# Design review of a minibinder against endoribonuclease YbeY

The target is endoribonuclease YbeY from a Dehalococcoidia bacterium.

Target sequence: MPTAYIRPYQRTASGPISSITGLISIVIMPPLSLQPQKPPHPARVTVGSTVGPLPRRLRNLIRQAVLTTLAAEGVAEPVRVEVALTDDGTVRSLKARYLGIDEPTDVLSFPAGDWPGAGRSRVRDLGQVVIAKPFAERQAEAQGQPFERELVFLVVHGVLHLLGYRDEDPAGLEEMRRRGAAITDRIFGQTSPPASGKGEGGP

Starting binder sequence: MSDKELIELLLKESSKNPFQLIRAAEALLEISRESGGENDELIERAFKEMIKIAEKNFGEDQVEDVRELYEEFKEARQ

A model of the two together, with the target as the first chain:
Amino acid sequence: MPTAYIRPYQRTASGPISSITGLISIVIMPPLSLQPQKPPHPARVTVGSTVGPLPRRLRNLIRQAVLTTLAAEGVAEPVRVEVALTDDGTVRSLKARYLGIDEPTDVLSFPAGDWPGAGRSRVRDLGQVVIAKPFAERQAEAQGQPFERELVFLVVHGVLHLLGYRDEDPAGLEEMRRRGAAITDRIFGQTSPPASGKGEGGP
Amino acid sequence: MSDKELIELLLKESSKNPFQLIRAAEALLEISRESGGENDELIERAFKEMIKIAEKNFGEDQVEDVRELYEEFKEARQ
Repeated sequence: MPTAYIRPYQRTASGPISSITGLISIVIMPPLSLQPQKPPHPARVTVGSTVGPLPRRLRNLIRQAVLTTLAAEGVAEPVRVEVALTDDGTVRSLKARYLGIDEPTDVLSFPAGDWPGAGRSRVRDLGQVVIAKPFAERQAEAQGQPFERELVFLVVHGVLHLLGYRDEDPAGLEEMRRRGAAITDRIFGQTSPPASGKGEGGP
Repeated sequence: MSDKELIELLLKESSKNPFQLIRAAEALLEISRESGGENDELIERAFKEMIKIAEKNFGEDQVEDVRELYEEFKEARQ
């Protein structure tokens, strides 16, 4: 019977922040410092990759996806969002370690956690979106979709998770997929012919 | 922990990955603002070292990001 894989998924020697894979923590940190200062800009998006350099076009697209999602969700305060593209094994290991589920996935979202400088910034740290780039490439190919569109959808989905959307039940999953698709379409499909030729408005 | 000890720890953390680099640089800026410039010589050296770390280990986007934060630091001192 399968016994070699029963050991706990937690790493006992896990230290503080050390790498992209080590950036995860769930601890809620205190508010900003006692001396309020004007933040440098409305949102800071940092993009990192362990699967090779990313072209500037792709980095800008990821930044656009984050900013568009924040705007669509009414986030007006300065926030930080970090987006990491990495390999399948890293994402799978992260899921197993922090969620206890050892299976492949395309995207994980990690709320902001503890680190030596936590609480020293006026920018609210939303957390990280971690994407398995090779997985996303295969998904896009299998669906006949451009990789860039799949990537944007995953970034949007991850940011919605950081903003508190849940997809554990079918209704939540459907809402997140519908909202994510709408935001993704806005980034790629800005056309006049749809009923919304004048903007995003209601029905 | 003292601001000097925190600045040194942030510099150490900044070499680990691009996210720690940018987080550390932002924290340096806030320490300077909160302390009214008490440790600004040390902070400026840390910024310059972080730019070198970005150039050596990460990439031009990270270099540009750290340089932008460094410019904010310099402007706040004026």

Every structure and binding effect described here is predicted by computation, not measured.

1. The binder with E to Q at position 34 is predicted to match the starting design. This helix 2 residue trades a salt bridge with target R120 for hydrogen bonds to that arginine and its backbone, which may compensate. The pose shifts, and binder F19 loses contact with target L23. The starting design remains the current lead.

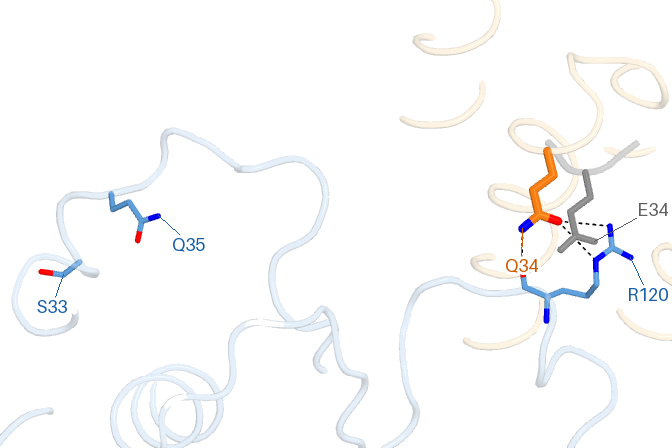
E to Q at position 34 near target S33, Q35 and R120, with the old side chain gray, the new one orange and target residues blue. The close-ups each come from a single predicted structure, whose polar contacts are dashed; the discussion ignores those that don't recur across predictions.

2. With E to F at position 13 and R to Y at position 23, the binder is expected to grip the target far worse. In the current lead, E13 on helix 1 rests against target P116, while R23 on helix 2 pairs with target E82 and lies against W115. The mutant cannot be placed reliably, but losing that charge pair is a plausible cause. Neither change is kept.

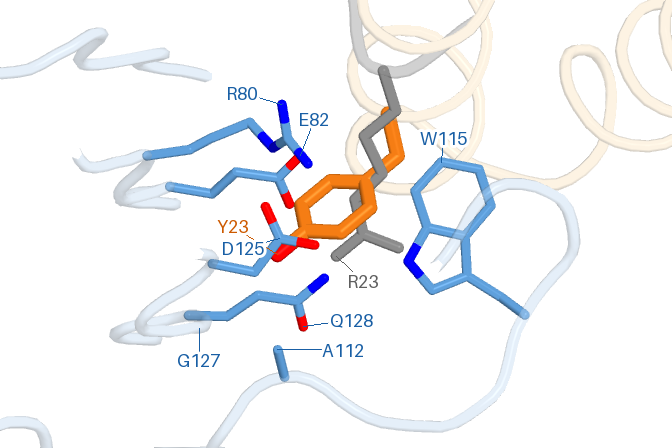
R to Y at position 23, near target R80, E82 and W115.

3. This mutant tries L to H at position 6 and E to R at position 30; modelled binding drops, and both are discarded. Binder L6 originally touches target P116, and E30 forms a salt bridge with target R122. The new pose is uncertain, though an arginine facing target R120 and R122 would probably be repelled.

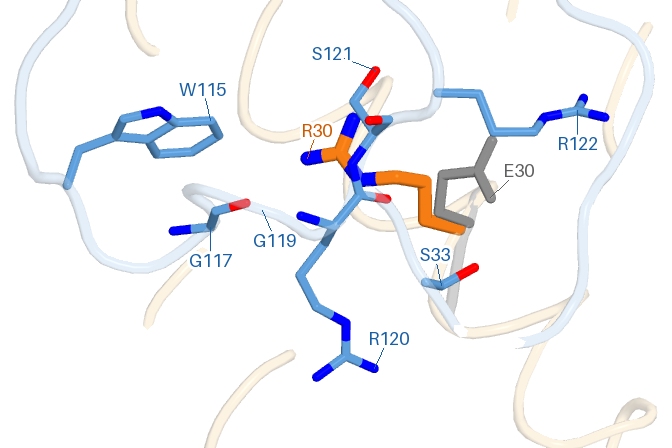
E to R at position 30, overlaid on the earlier pose near target R120, S121 and R122.

4. As a result of R to D at position 23 and R to L at position 33, much predicted affinity is lost. No dependable pose emerges. Leucine removes a like charge beside target R122, but any relief may be outweighed by aspartate confronting target E82. The current lead stands.

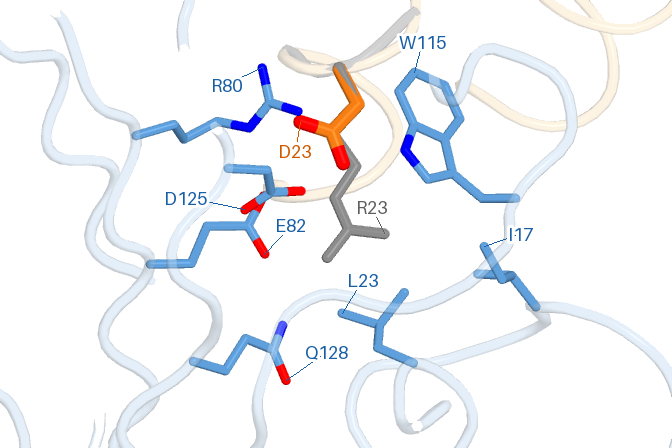
R to D at position 23, overlaid on the earlier pose near target R80, E82 and W115.

5. Our model suggests that E to S at both positions 26 and 64 greatly hinders recognition, so neither is kept. Binder E26 bridges target R44 and R80, whereas E64 on helix 4 only grazes target R56. That makes position 26 the likelier cause, although the changes come together and the mutant's placement is unresolved.

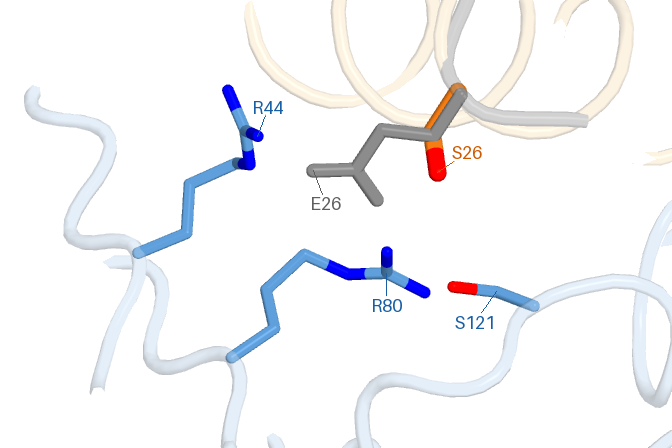
E to S at position 26, overlaid on the earlier pose near target R44, R80 and S121.

6. For A to V at position 27 with D to E at position 61, the binding outlook is likely positive. Valine settles against target W115, which alanine only brushes. On helix 4, the longer glutamate keeps the salt bridge to target R59 and adds a hydrogen bond to the target's L54 backbone. As the pose shifts, binder E26 gains contacts with target S121 and V123 and loses its bridge to R44. Either change could be responsible, and both enter the current lead.

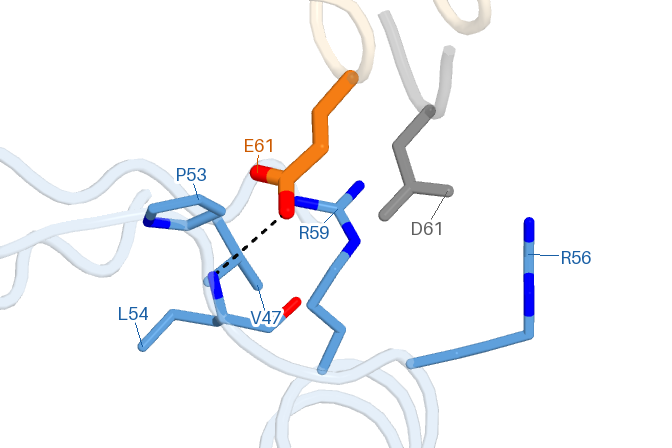
D to E at position 61, near target L54, R56 and R59.

7. The binder with L to Q at position 9 and R to L at position 23 is predicted to underperform the current lead by a wide margin, and is set aside. Binder L9 offers a nonpolar surface to target P116, and R23 contacts target R80, E82 and W115. The mutant has no reliable pose, but leucine cannot replace the salt bridge to E82, and glutamine may suit the proline ring less well.

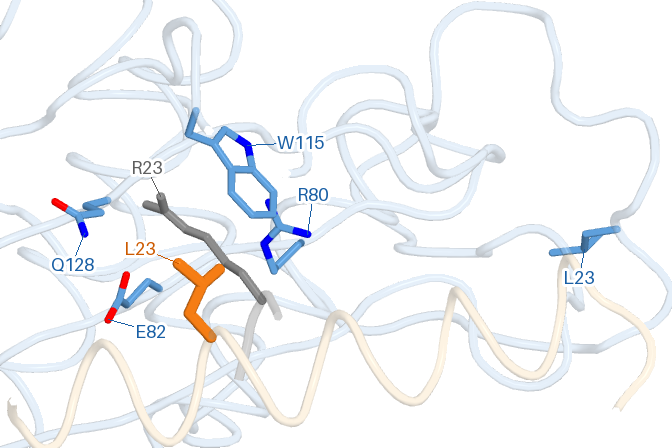
R to L at position 23, near target R80, E82 and W115.

8. With I to V at position 22, the modelled binder grips the target better. Both side chains sit on helix 2 against target T46, so the contacts do not explain the gain. V22 joins the current lead.

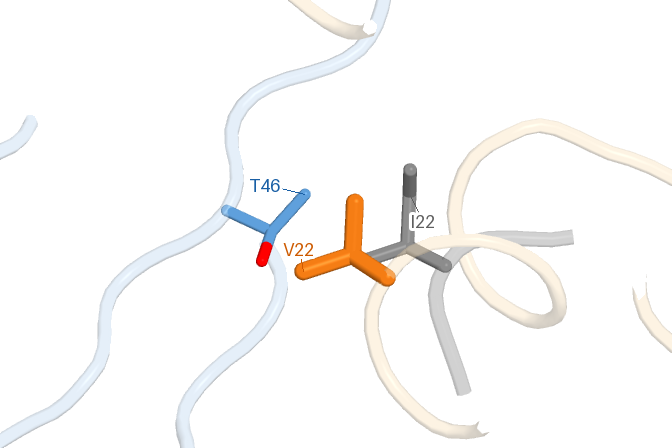
I to V at position 22, beside target T46.

9. This mutant tries R to E at position 45; computed binding holds steady. Neither residue makes lasting contact with the target from this helix 3 site, which probably explains why a charge reversal is tolerated. Binder E30 gains packing against target R122, but the change is not adopted.

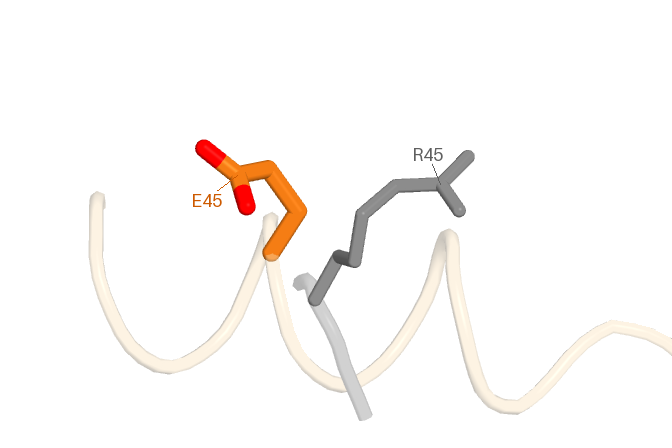
R to E at position 45, with no target residue close enough to draw.

10. As a result of E to I at position 30 and E to D at position 61, predicted affinity falls sharply. Isoleucine touches target R122 but cannot pair with its charge, and binder L10, R23 and E26 lose contacts with target W115, E82 and S121, respectively. Salt bridges form from binder D61 to target R59 and from binder E34 to target R122, evidently without making up the difference. Losing E30 is the likelier cause, though the reversion at 61 may contribute. Both changes are dropped.

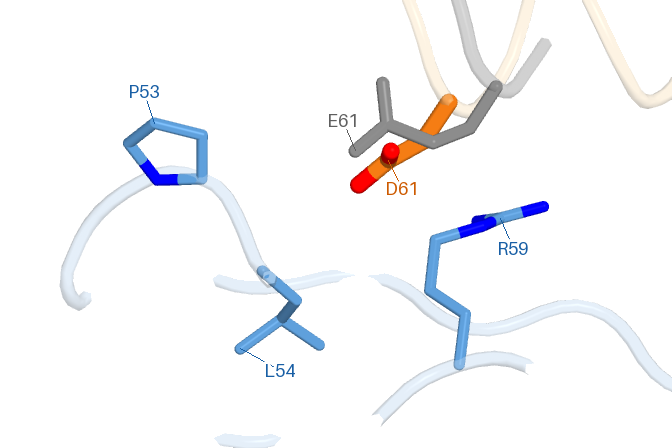
E to D at position 61, near target P53, L54 and R59.

11. Our model suggests that R to D at position 33 with E to Y at position 34 leaves recognition about the same. Position 33 no longer holds a positive charge near target R122, while the salt bridges from binder E34 and D3 to target R120 disappear. These contacts may matter little, or the effects may cancel. The current lead is unchanged.

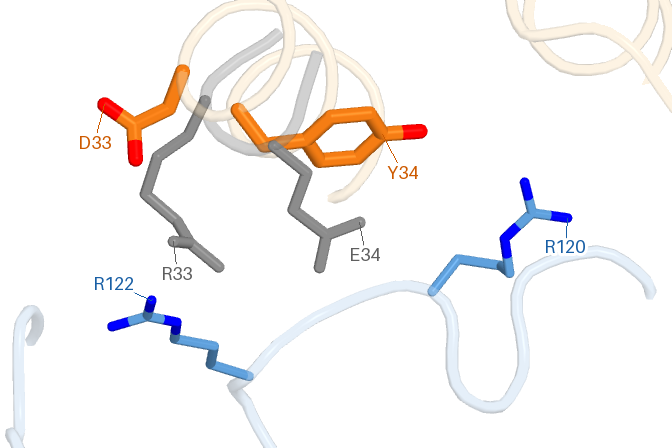
R to D at position 33 and E to Y at position 34, near target R120 and R122.

12. For R to M at position 23 with E to D at position 30, the predicted binding outlook is strongly negative, and neither is retained. Methionine lacks the charge that pairs with target E82, and the shorter aspartate may reach target R122 less easily. Without a trustworthy pose, both explanations are tentative.

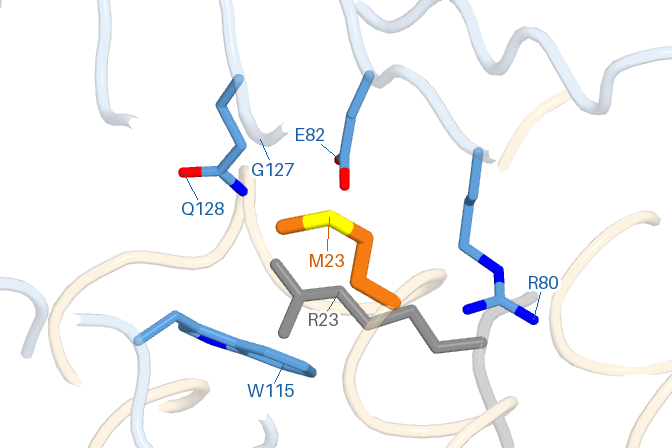
R to M at position 23, near target R80, E82 and W115.

13. The binder with A to G at position 24 and E to N at position 61 is predicted to outbind the current lead. Position 24 only skims target W115, before and after. E61 by now simply rests against target R59; asparagine keeps that contact and restores the hydrogen bond to the target's L54 backbone. This bond may explain the gain, though glycine's part is not isolated. Binder E30 also gains packing with target R122, while E26 loses it with target R44. Both changes are carried forward.

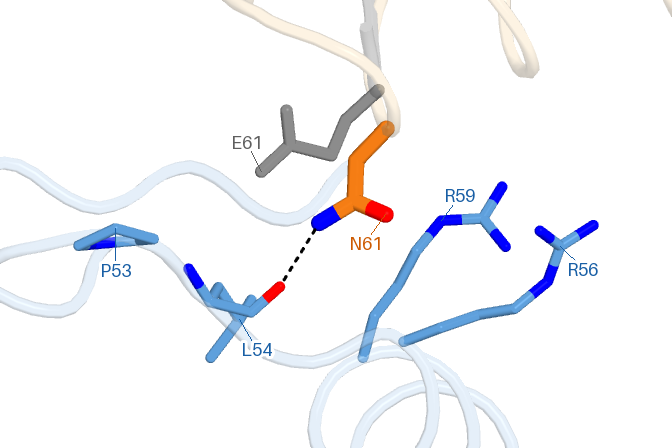
E to N at position 61, near target L54, R56 and R59.

14. With N to L at position 61 and E to S at position 64, the binder is expected to grip far worse. Leucine's side chain cannot hydrogen-bond to target L54, and serine gives up the salt bridges that E64 now makes with target R56 and R59. The pose is uncertain, but either loss could loosen helix 4 from the target. Neither change is kept.

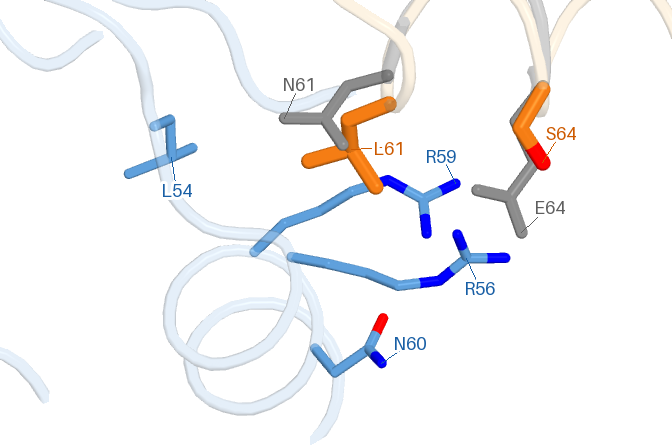
N to L at position 61 and E to S at position 64, overlaid on the earlier pose near target L54, R56 and R59.

15. This mutant tries E to K at position 30 and E to D at position 68; modelled binding drops steeply, leaving no clear pose. Binder E68 only grazes target R59 and R63, so suspicion falls on the lysine, which puts a positive charge where target R122 had an acidic partner. Both are discarded.

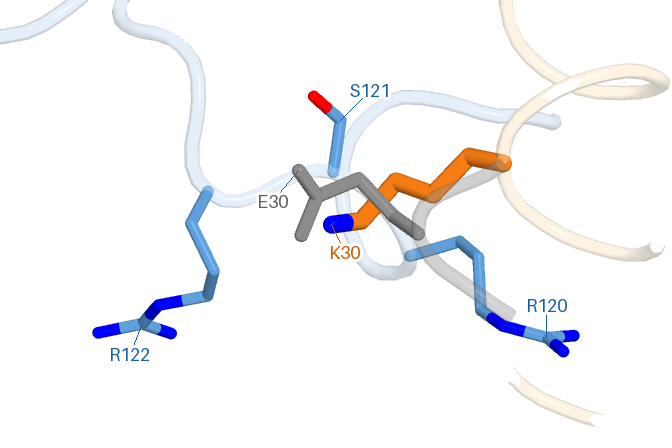
E to K at position 30, near target R120, S121 and R122.

16. As a result of R to Y at position 33 and E to Y at position 72, predicted affinity is neither gained nor lost. Binder Y33 lightly touches target Q35, Q37 and K38, and Y72 brushes target P40. Removing a like charge near target R122 may offset losing E72's salt bridge to target R44. The current lead stays.

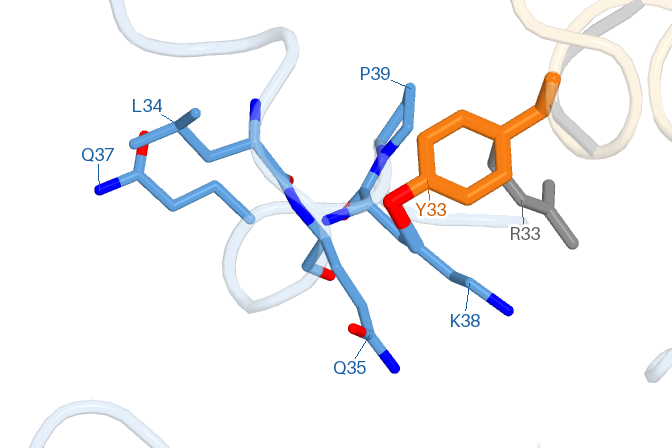
R to Y at position 33, with the old binder overlaid on the new pose near target Q35, Q37 and K38.

17. Our model suggests that L to Y at position 69 hinders recognition. On helix 4, leucine scarcely reaches target R44, whereas tyrosine lies against it and forms a hydrogen bond. However, binder R23 and E30 lose packing with target E82 and R122, so the larger ring may disturb the fit of helix 2. L69 is retained.

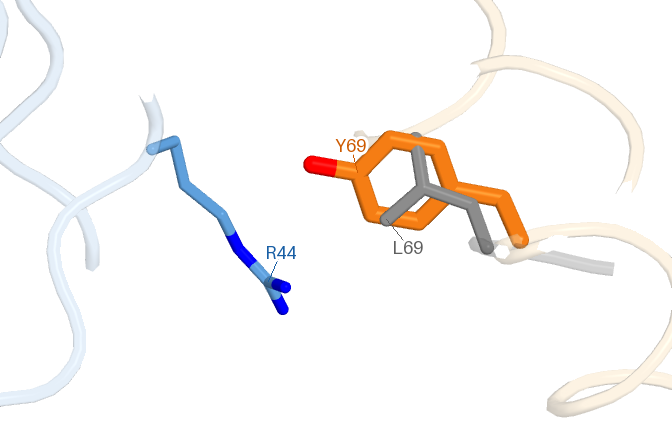
L to Y at position 69, beside target R44.

18. For K to L at position 74, the binding outlook is likely neutral. This helix 4 site has no sustained target contact with either residue, and the change is not adopted.

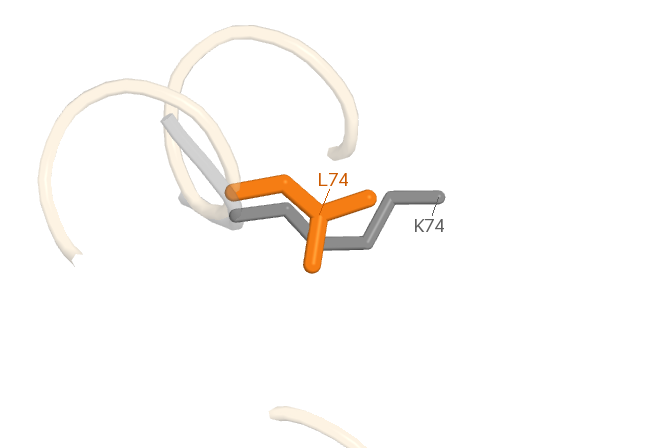
K to L at position 74, with no target residue close enough to draw.

The best design is mutant 13, which carries V22, G24, V27 and N61. It is predicted to bind far better than the starting design, with a confidently modelled interface.

Final binder sequence: MSDKELIELLLKESSKNPFQLVRGAEVLLEISRESGGENDELIERAFKEMIKIAEKNFGENQVEDVRELYEEFKEARQ

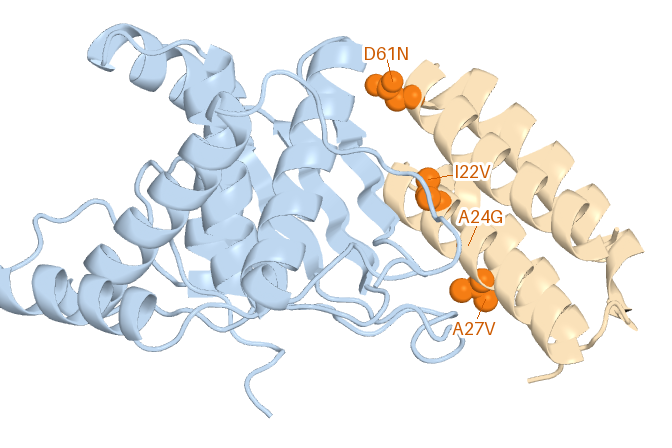
The final complex, with the target pale blue, the binder pale orange and side chains that differ from the start as orange spheres.

The predictions favor a binder that meets this arginine-rich site with acidic side chains: E26 for target R80, E30 for target R122, and E60, E64 and D65 for target R56 and R59. The main exception is binder R23, which pairs with target E82 and lies against W115. Every mutant altering position 23 or 30 fares worse, although each also carries another change.

For packing, the predictions favor V22 over isoleucine against target T46. V27 against target W115 and a polar N61 bonding to the target's L54 backbone also belong to improved designs, as does G24, though none is tested alone. Binder F19, which covers target T46, G48 and E82 to A84, and Q62, which bonds to the target's V47 backbone, are never varied. Positions 33, 34, 45, 72 and 74 appear tolerant. The changes to avoid appear to be removing the positive charge at 23, replacing glutamate at 30, substituting serine at 26 or 64, and placing leucine at 61 or tyrosine at 69.